The target was a bacterial protein of the YdcH family, or possibly a single domain of it. Its binding site was largely helical, with leucine side chains set among charged and polar ones and a loop at one end. The binder was a helical minibinder of 89 residues.

Target sequence: MDMSAADPVRDELLKNNQEFRELVHQHEEHEKRLSELQHLSFPSDEEQLEETALKRQKLAIKDEIYAMMHHAQAGH

Starting binder sequence: SPEEEDRERLLKILEEIRAELIDLVDYADSIPPQLPEDKAKWIYLRLGLKLNRVDIGVRYAEMGDFDDARKEIASLRRGIKRIKAFIAS

Co-folded model of the target and the binder:
Amino acid sequence: MDMSAADPVRDELLKNNQEFRELVHQHEEHEKRLSELQHLSFPSDEEQLEETALKRQKLAIKDEIYAMMHHAQAGH
Amino acid sequence: SPEEEDRERLLKILEEIRAELIDLVDYADSIPPQLPEDKAKWIYLRLGLKLNRVDIGVRYAEMGDFDDARKEIASLRRGIKRIKAFIAS
Repeated sequence: MDMSAADPVRDELLKNNQEFRELVHQHEEHEKRLSELQHLSFPSDEEQLEETALKRQKLAIKDEIYAMMHHAQAGH
Repeated sequence: SPEEEDRERLLKILEEIRAELIDLVDYADSIPPQLPEDKAKWIYLRLGLKLNRVDIGVRYAEMGDFDDARKEIASLRRGIKRIKAFIAS
């Protein structure tokens, strides 16, 4: 299931869960910075390190987002 | 299932990429050296970071986020191509 597609569980959590909204916001901010870094042809050592760190942070954020969605789905 | 087939396919691609990166690391660490020291250091840092990115792609595939796994694969393939071009320059 693609988390960017229409999903009633995601829509419910966005509406009613402040922690979930913060995670989604953080994910969006990480994606924005990653897009800037990924357009570089020959990134510096610092830019390469930043990109890798942001990728790890994004993974952790998505893992938490999916965990919250799966928990909400378990109530059916 | 189609999902499990996709996961297995993406994981196989990521392991092939890992093997290719390891071959490049071995080249950069060769004895006697095949590259000037500064060139080898530049490549070596980027190879190490890309091996970390393989692990990230593997995690995405394992958790079923195939879009992000594919994004990592595409990024890794571009990075390998750039490193090889730098070696040849």

In the starting model, binder helix 2 lay along the target from Phe42 to Tyr66, while the following loop and helix 3 presented acidic side chains to target Lys55, Lys58 and Lys62. All structures and binding outcomes described here were predicted by computation, and none was measured. Each variant was made from, and compared with, the best design so far, called the reference.

## Variant 1: Arg53 and Tyr60

Two replacements were made in binder helix 2, Arg53 to Val and Tyr60 to Lys. Arg53 had formed a salt bridge with target Glu51 and lain against target Lys55, while Tyr60 had rested on target Leu59. The variant's predicted binding fell short of the starting design's.

No reliable placement on the target emerged, and the pair was discarded. Lysine at position 60 may have been a poor partner for a leucine surrounded by positive charges, but this comparison could not separate the two replacements.

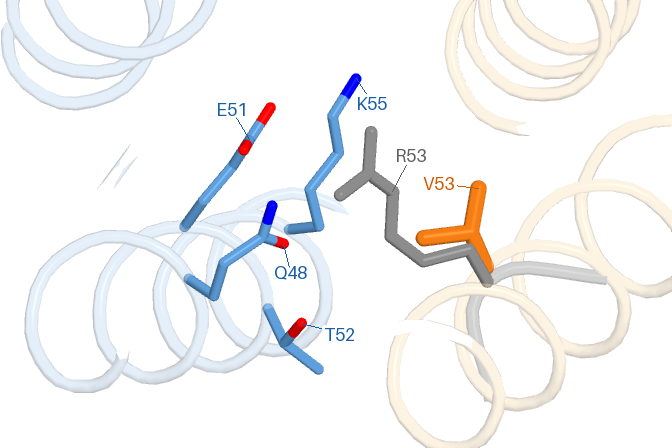
Binder Arg53 to Val, overlaid on the earlier pose near target Gln48, Glu51, Thr52 and Lys55, with the old side chain gray, the new one orange and target residues blue. Only one of the repeated predictions is pictured each time, with dashes for its possible hydrogen bonds; a bond that most other predictions lack is treated as absent in the text.

## Variant 2: Asp65

Binder Asp65 to Leu altered a loop residue that had made a salt bridge with target Lys62 and a hydrogen bond with target Tyr66. This replacement greatly weakened predicted binding.

The complex could not be modelled with confidence. Leucine branches as aspartate does but offers neither charge nor hydrogen bonding, so the loss of those polar contacts was a likely cause. Asp65 was retained.

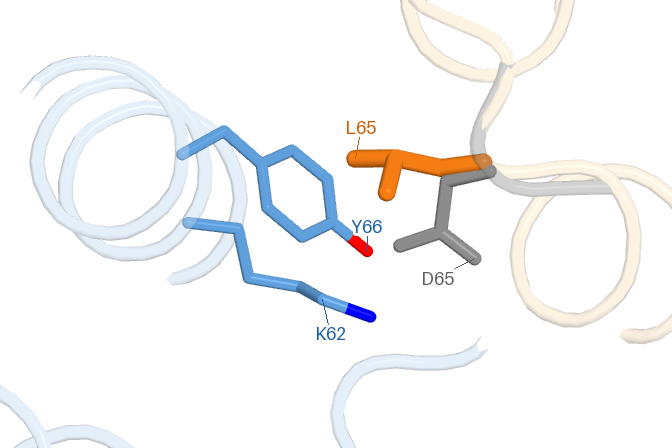
Binder Asp65 to Leu, overlaid on the earlier pose beside target Lys62 and Tyr66.

## Variant 3: Ile56

The replacement Ile56 to Gln fell in binder helix 2, where isoleucine had nestled against target Lys55, Arg56 and Leu59. With glutamine, computed binding dropped sharply.

The variant's position on the target was uncertain, and it was set aside. Leucine and the hydrocarbon stems of lysine and arginine can form a nonpolar patch, which probably gave a polar amide little in return for shedding its water.

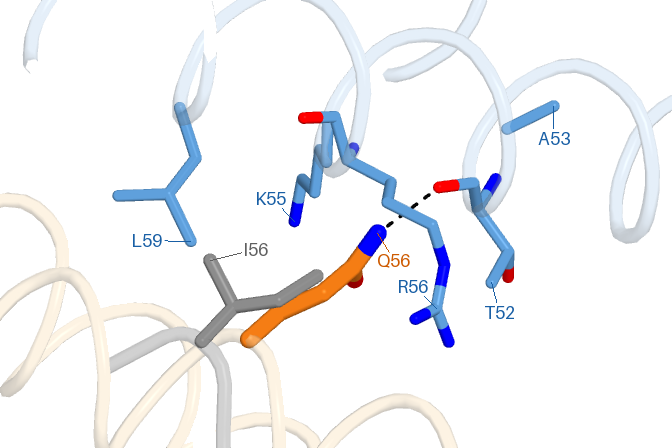
Binder Ile56 to Gln among target Thr52, Ala53, Lys55, Arg56 and Leu59.

## Variant 4: Glu72

Binder Glu72 to Gln neutralized a helix 3 residue that had leaned on target Lys55 and paired with its charge. In this variant, the modelled interaction was weakened.

No dependable contacts could be assigned. Because glutamine nearly matches glutamate in size, the result suggested that the negative charge mattered. Glu72 stayed.

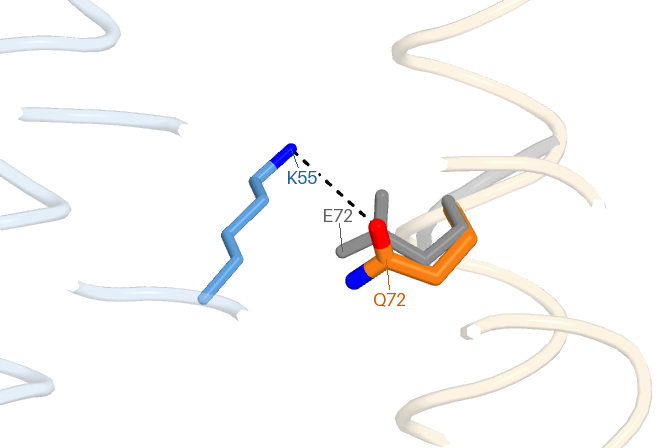
Binder Glu72 to Gln opposite target Lys55.

## Variant 5: Asp65

Binder Asp65 to Glu lengthened the loop side chain that had engaged target Lys62 and Tyr66. The binder carrying it was predicted to bind far less well than the reference.

It found no well-defined docking position and was dropped. Charge alone was apparently insufficient: an extra methylene group may have misplaced the carboxylate or disturbed the loop.

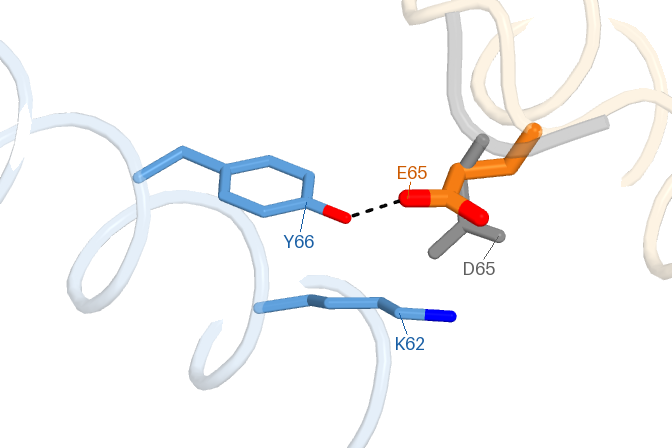
Binder Asp65 to Glu with target Lys62 and Tyr66.

## Variant 6: Tyr60

In binder helix 2, Tyr60 to Leu replaced the ring resting on target Leu59 with a smaller, aliphatic group. In predicted binding, this variant underperformed the reference.

Its contacts were unresolved, and tyrosine was kept. Since leucine is also hydrophobic, the position may have depended on the reach or broad face of the ring.

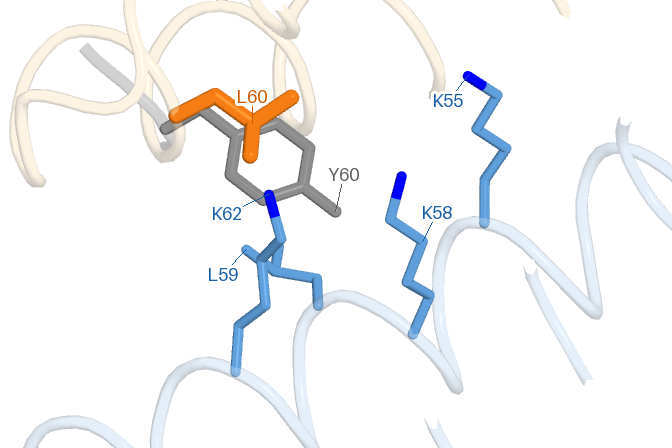
Binder Tyr60 to Leu near target Lys55, Lys58, Leu59 and Lys62.

## Variant 7: Asp38 and Arg78

Asp38 to Glu in binder helix 2 was combined with Arg78 to Lys in helix 3. Neither original residue had touched the target consistently. Together, the replacements strengthened predicted binding, and both entered the reference.

Glu38 still made no persistent contact, and Lys78 only grazed target Gln38. Elsewhere, binder Asp68 no longer sat close to the like charge of target Glu31. Reduced repulsion may have helped, but the contacts explained little, and neither replacement could be credited alone.

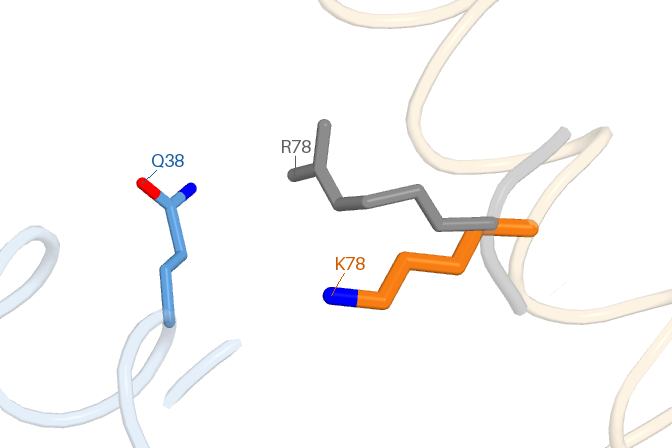
Binder Arg78 to Lys beside target Gln38.

## Variant 8: Leu49 and Met63

Binder helix 2 received Leu49 to Pro and Met63 to Arg. Leu49 had fitted against target Gln48, Leu49 and Thr52, and Met63 against target Asp63 and Tyr66. With these replacements, computed binding fell steeply.

No credible complex was obtained, and neither was kept. Proline lacks the backbone amide hydrogen that a helix needs and may have distorted helix 2, although the arginine could also have contributed.

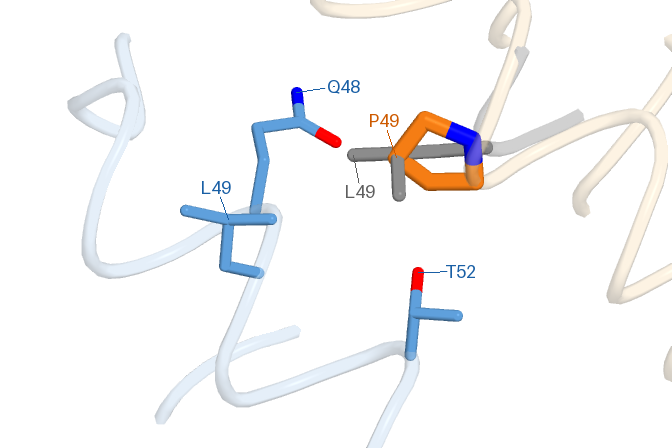
Binder Leu49 to Pro, overlaid on the earlier pose near target Gln48, Leu49 and Thr52.

## Variant 9: Arg53 and Tyr60

This variant paired binder Arg53 to Tyr with Tyr60 to Met. In the reference, Arg53 contacted target Glu51 and Lys55 and hydrogen-bonded to Thr52 and the Gln48 backbone, while Tyr60 lay across target Leu59 and Lys62. The predicted interaction was weakened.

The binding geometry was uncertain, and the reference stood. Loss of the ring at position 60 was again a plausible cause, though an effect of the bulky Tyr53 could not be excluded.

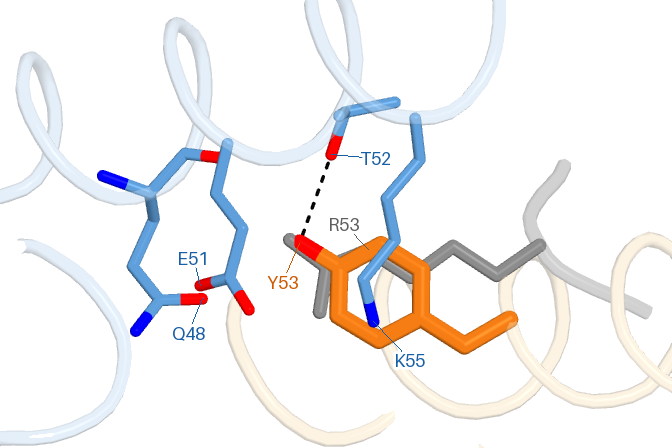
Binder Arg53 to Tyr near target Gln48, Glu51, Thr52 and Lys55.

## Variant 10: Asp65

Binder Asp65 to Thr put a small, neutral, polar residue where aspartate had met target Lys62 and Tyr66. The resulting binder was predicted to trail the reference by a wide margin.

It could not be placed reliably and was rejected. With leucine, glutamate and threonine all faring poorly, the loop appeared to need both the charge and the short reach of aspartate.

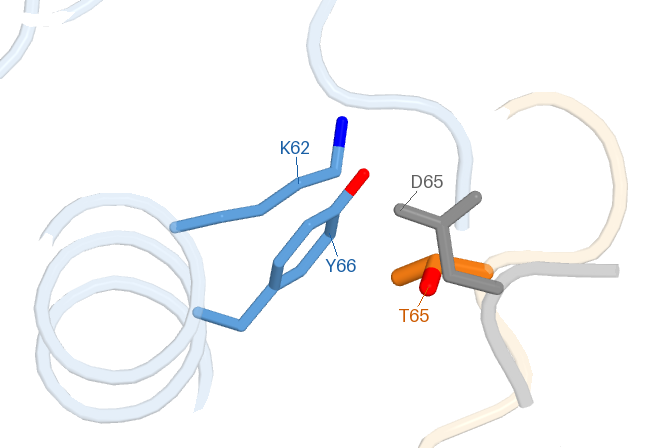
Binder Asp65 to Thr facing target Lys62 and Tyr66.

## Variant 11: Asp68

Binder Asp68 to Pro replaced a helix 3 residue that had formed salt bridges with target Lys58 and Lys62. The variant's expected binding was far below the reference's.

The model gave no trustworthy arrangement, and Asp68 was retained. Proline removed the charge and may also have strained the helix, effects that could not be told apart.

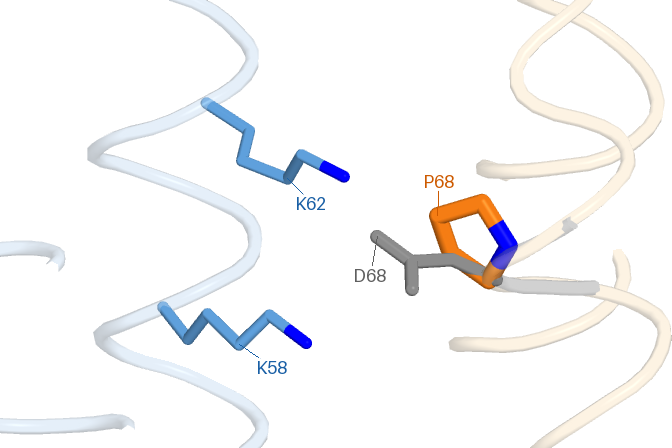
Binder Asp68 to Pro, overlaid on the earlier pose beside target Lys58 and Lys62.

## Variant 12: Asn52

Binder Asn52 to Leu changed a helix 2 residue that had hydrogen-bonded to target Arg56. This replacement greatly strengthened predicted binding and was carried forward.

Leu52 made no lasting contact with the target, and binder Arg53 now lay near the like charge of target Lys55, so the contacts did not account for the gain. Leucine favors helices much more than asparagine does and may have steadied the binding helix.

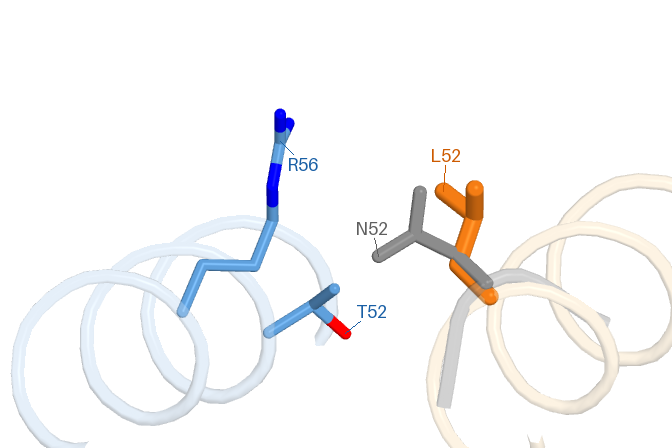
Binder Asn52 to Leu near target Thr52 and Arg56.

## Variant 13: Glu72

Binder Glu72 to Asp shortened the acidic side chain that had lain along target Lys55. Modelled binding went down markedly, and glutamate was kept.

Asp72 preserved the salt bridge but lost the packing against the lysine. New contacts, from binder Leu52 to target Thr52 and from binder Tyr60 to the target Leu59 backbone, did not compensate. Glutamate's length, and perhaps its greater preference for helices, seemed to matter alongside its charge.

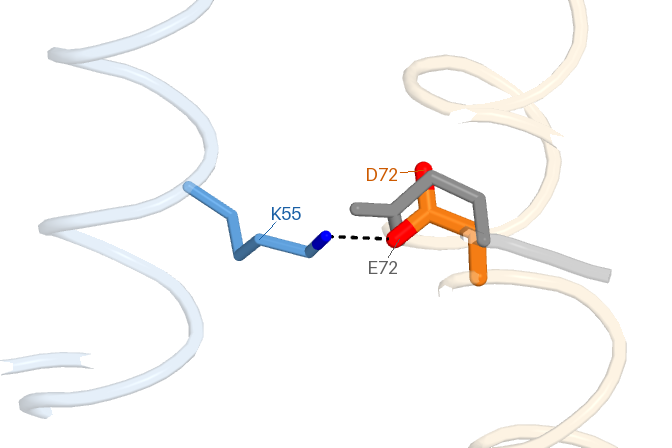
Binder Glu72 to Asp opposite target Lys55.

## Variant 14: Arg53

Binder Arg53 to Val was now made alone. The arginine had paired with target Glu51 and hydrogen-bonded to Thr52, while lying against the positively charged Lys55. In this variant, the predicted interaction was strengthened, and Val53 joined the reference.

Valine packed against target Lys55, and binder Leu52 settled onto target Thr52. Relief of charge repulsion probably outweighed the lost polar contacts. This pointed to Lys60 as the liability in variant 1, although the surrounding sequence had since changed.

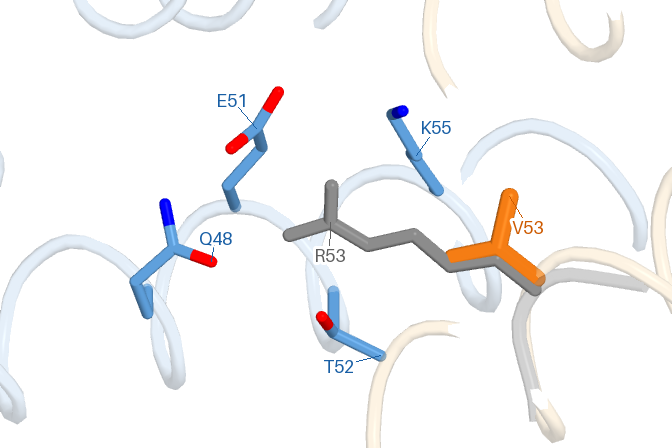
Binder Arg53 to Val with target Gln48, Glu51, Thr52 and Lys55.

## Variant 15: Leu52

Binder Leu52 to Ala trimmed the side chain resting on target Thr52. The binder carrying alanine roughly matched the reference in predicted binding, and leucine remained.

Ala52 only brushed target Thr52 and Arg56. Since alanine also favors helices, the earlier gain probably owed more to replacing asparagine than to adding bulk.

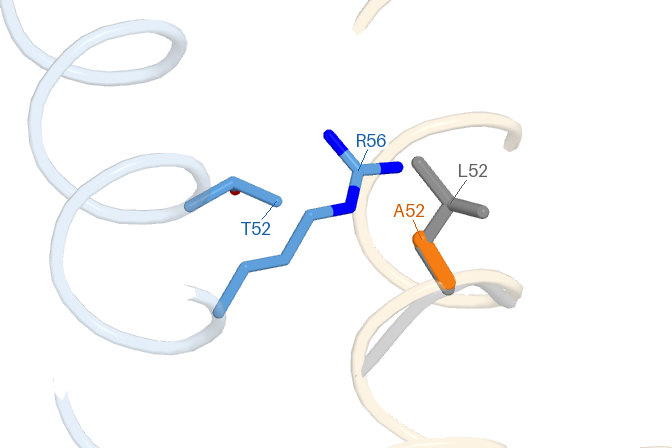
Binder Leu52 to Ala near target Thr52 and Arg56.

## Variant 16: Val53

Binder Val53 to Ile enlarged the side chain touching target Lys55. The variant's computed binding paralleled that of the reference, so valine stayed.

Ile53 reached target Thr52 as well as Lys55, while binder Leu52 lost its contact with Thr52. One packing contact may simply have substituted for another.

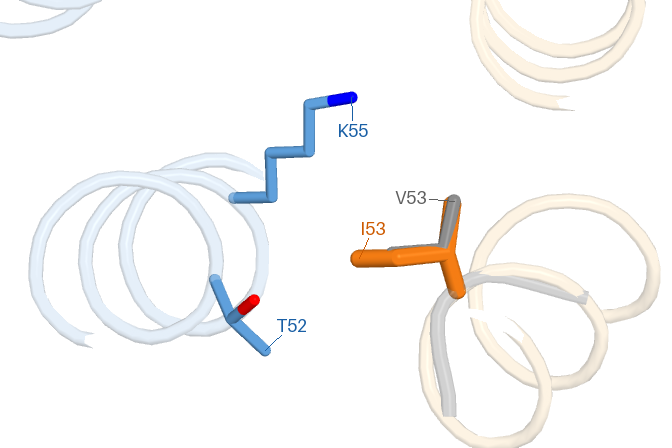
Binder Val53 to Ile beside target Thr52 and Lys55.

## What the predictions favored

The best design was variant 14, which carried Asp38 to Glu, Asn52 to Leu, Arg53 to Val and Arg78 to Lys. It was predicted to bind far better than the start, and its interface was modelled with confidence.

Final binder sequence: SPEEEDRERLLKILEEIRAELIDLVDYADSIPPQLPEEKAKWIYLRLGLKLLVVDIGVRYAEMGDFDDARKEIASLRKGIKRIKAFIAS

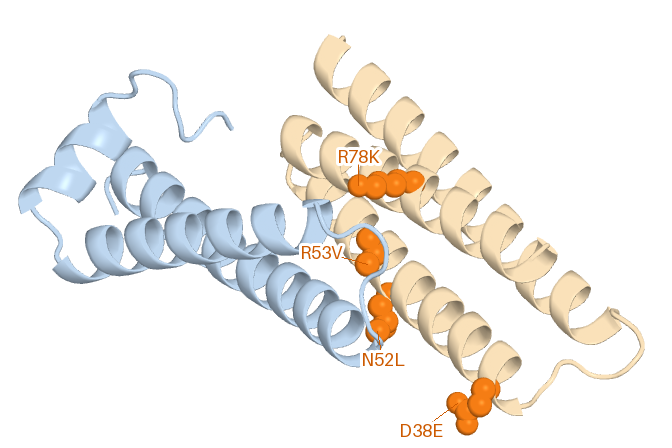
The final complex, with the target pale blue, the binder pale orange and the side chains that differ from the start as orange spheres.

The predictions favored a largely nonpolar face on binder helix 2, with Leu49, Ile56 and Tyr60 covering the target helix from Gln48 to Lys62. Position 56 preferred isoleucine to a polar amide, and position 60 did best with its aromatic ring. Position 52 suited a good helix former, leucine or alanine, and position 53 an uncharged, branched residue, valine or isoleucine.

Beside this face, the models favored acids of particular lengths opposite the target's lysines: binder Asp65 for Lys62, Asp68 for Lys58 and Lys62, and Glu72 for Lys55. Binder Arg46 and Arg82 hydrogen-bonded to the backbone of the target's loop, although their importance was untested. The changes to avoid, as predicted, were neutralizing the acids, exchanging aspartate and glutamate at positions 65 and 72, and probably placing proline in the contact helices or positive charge against target Lys55.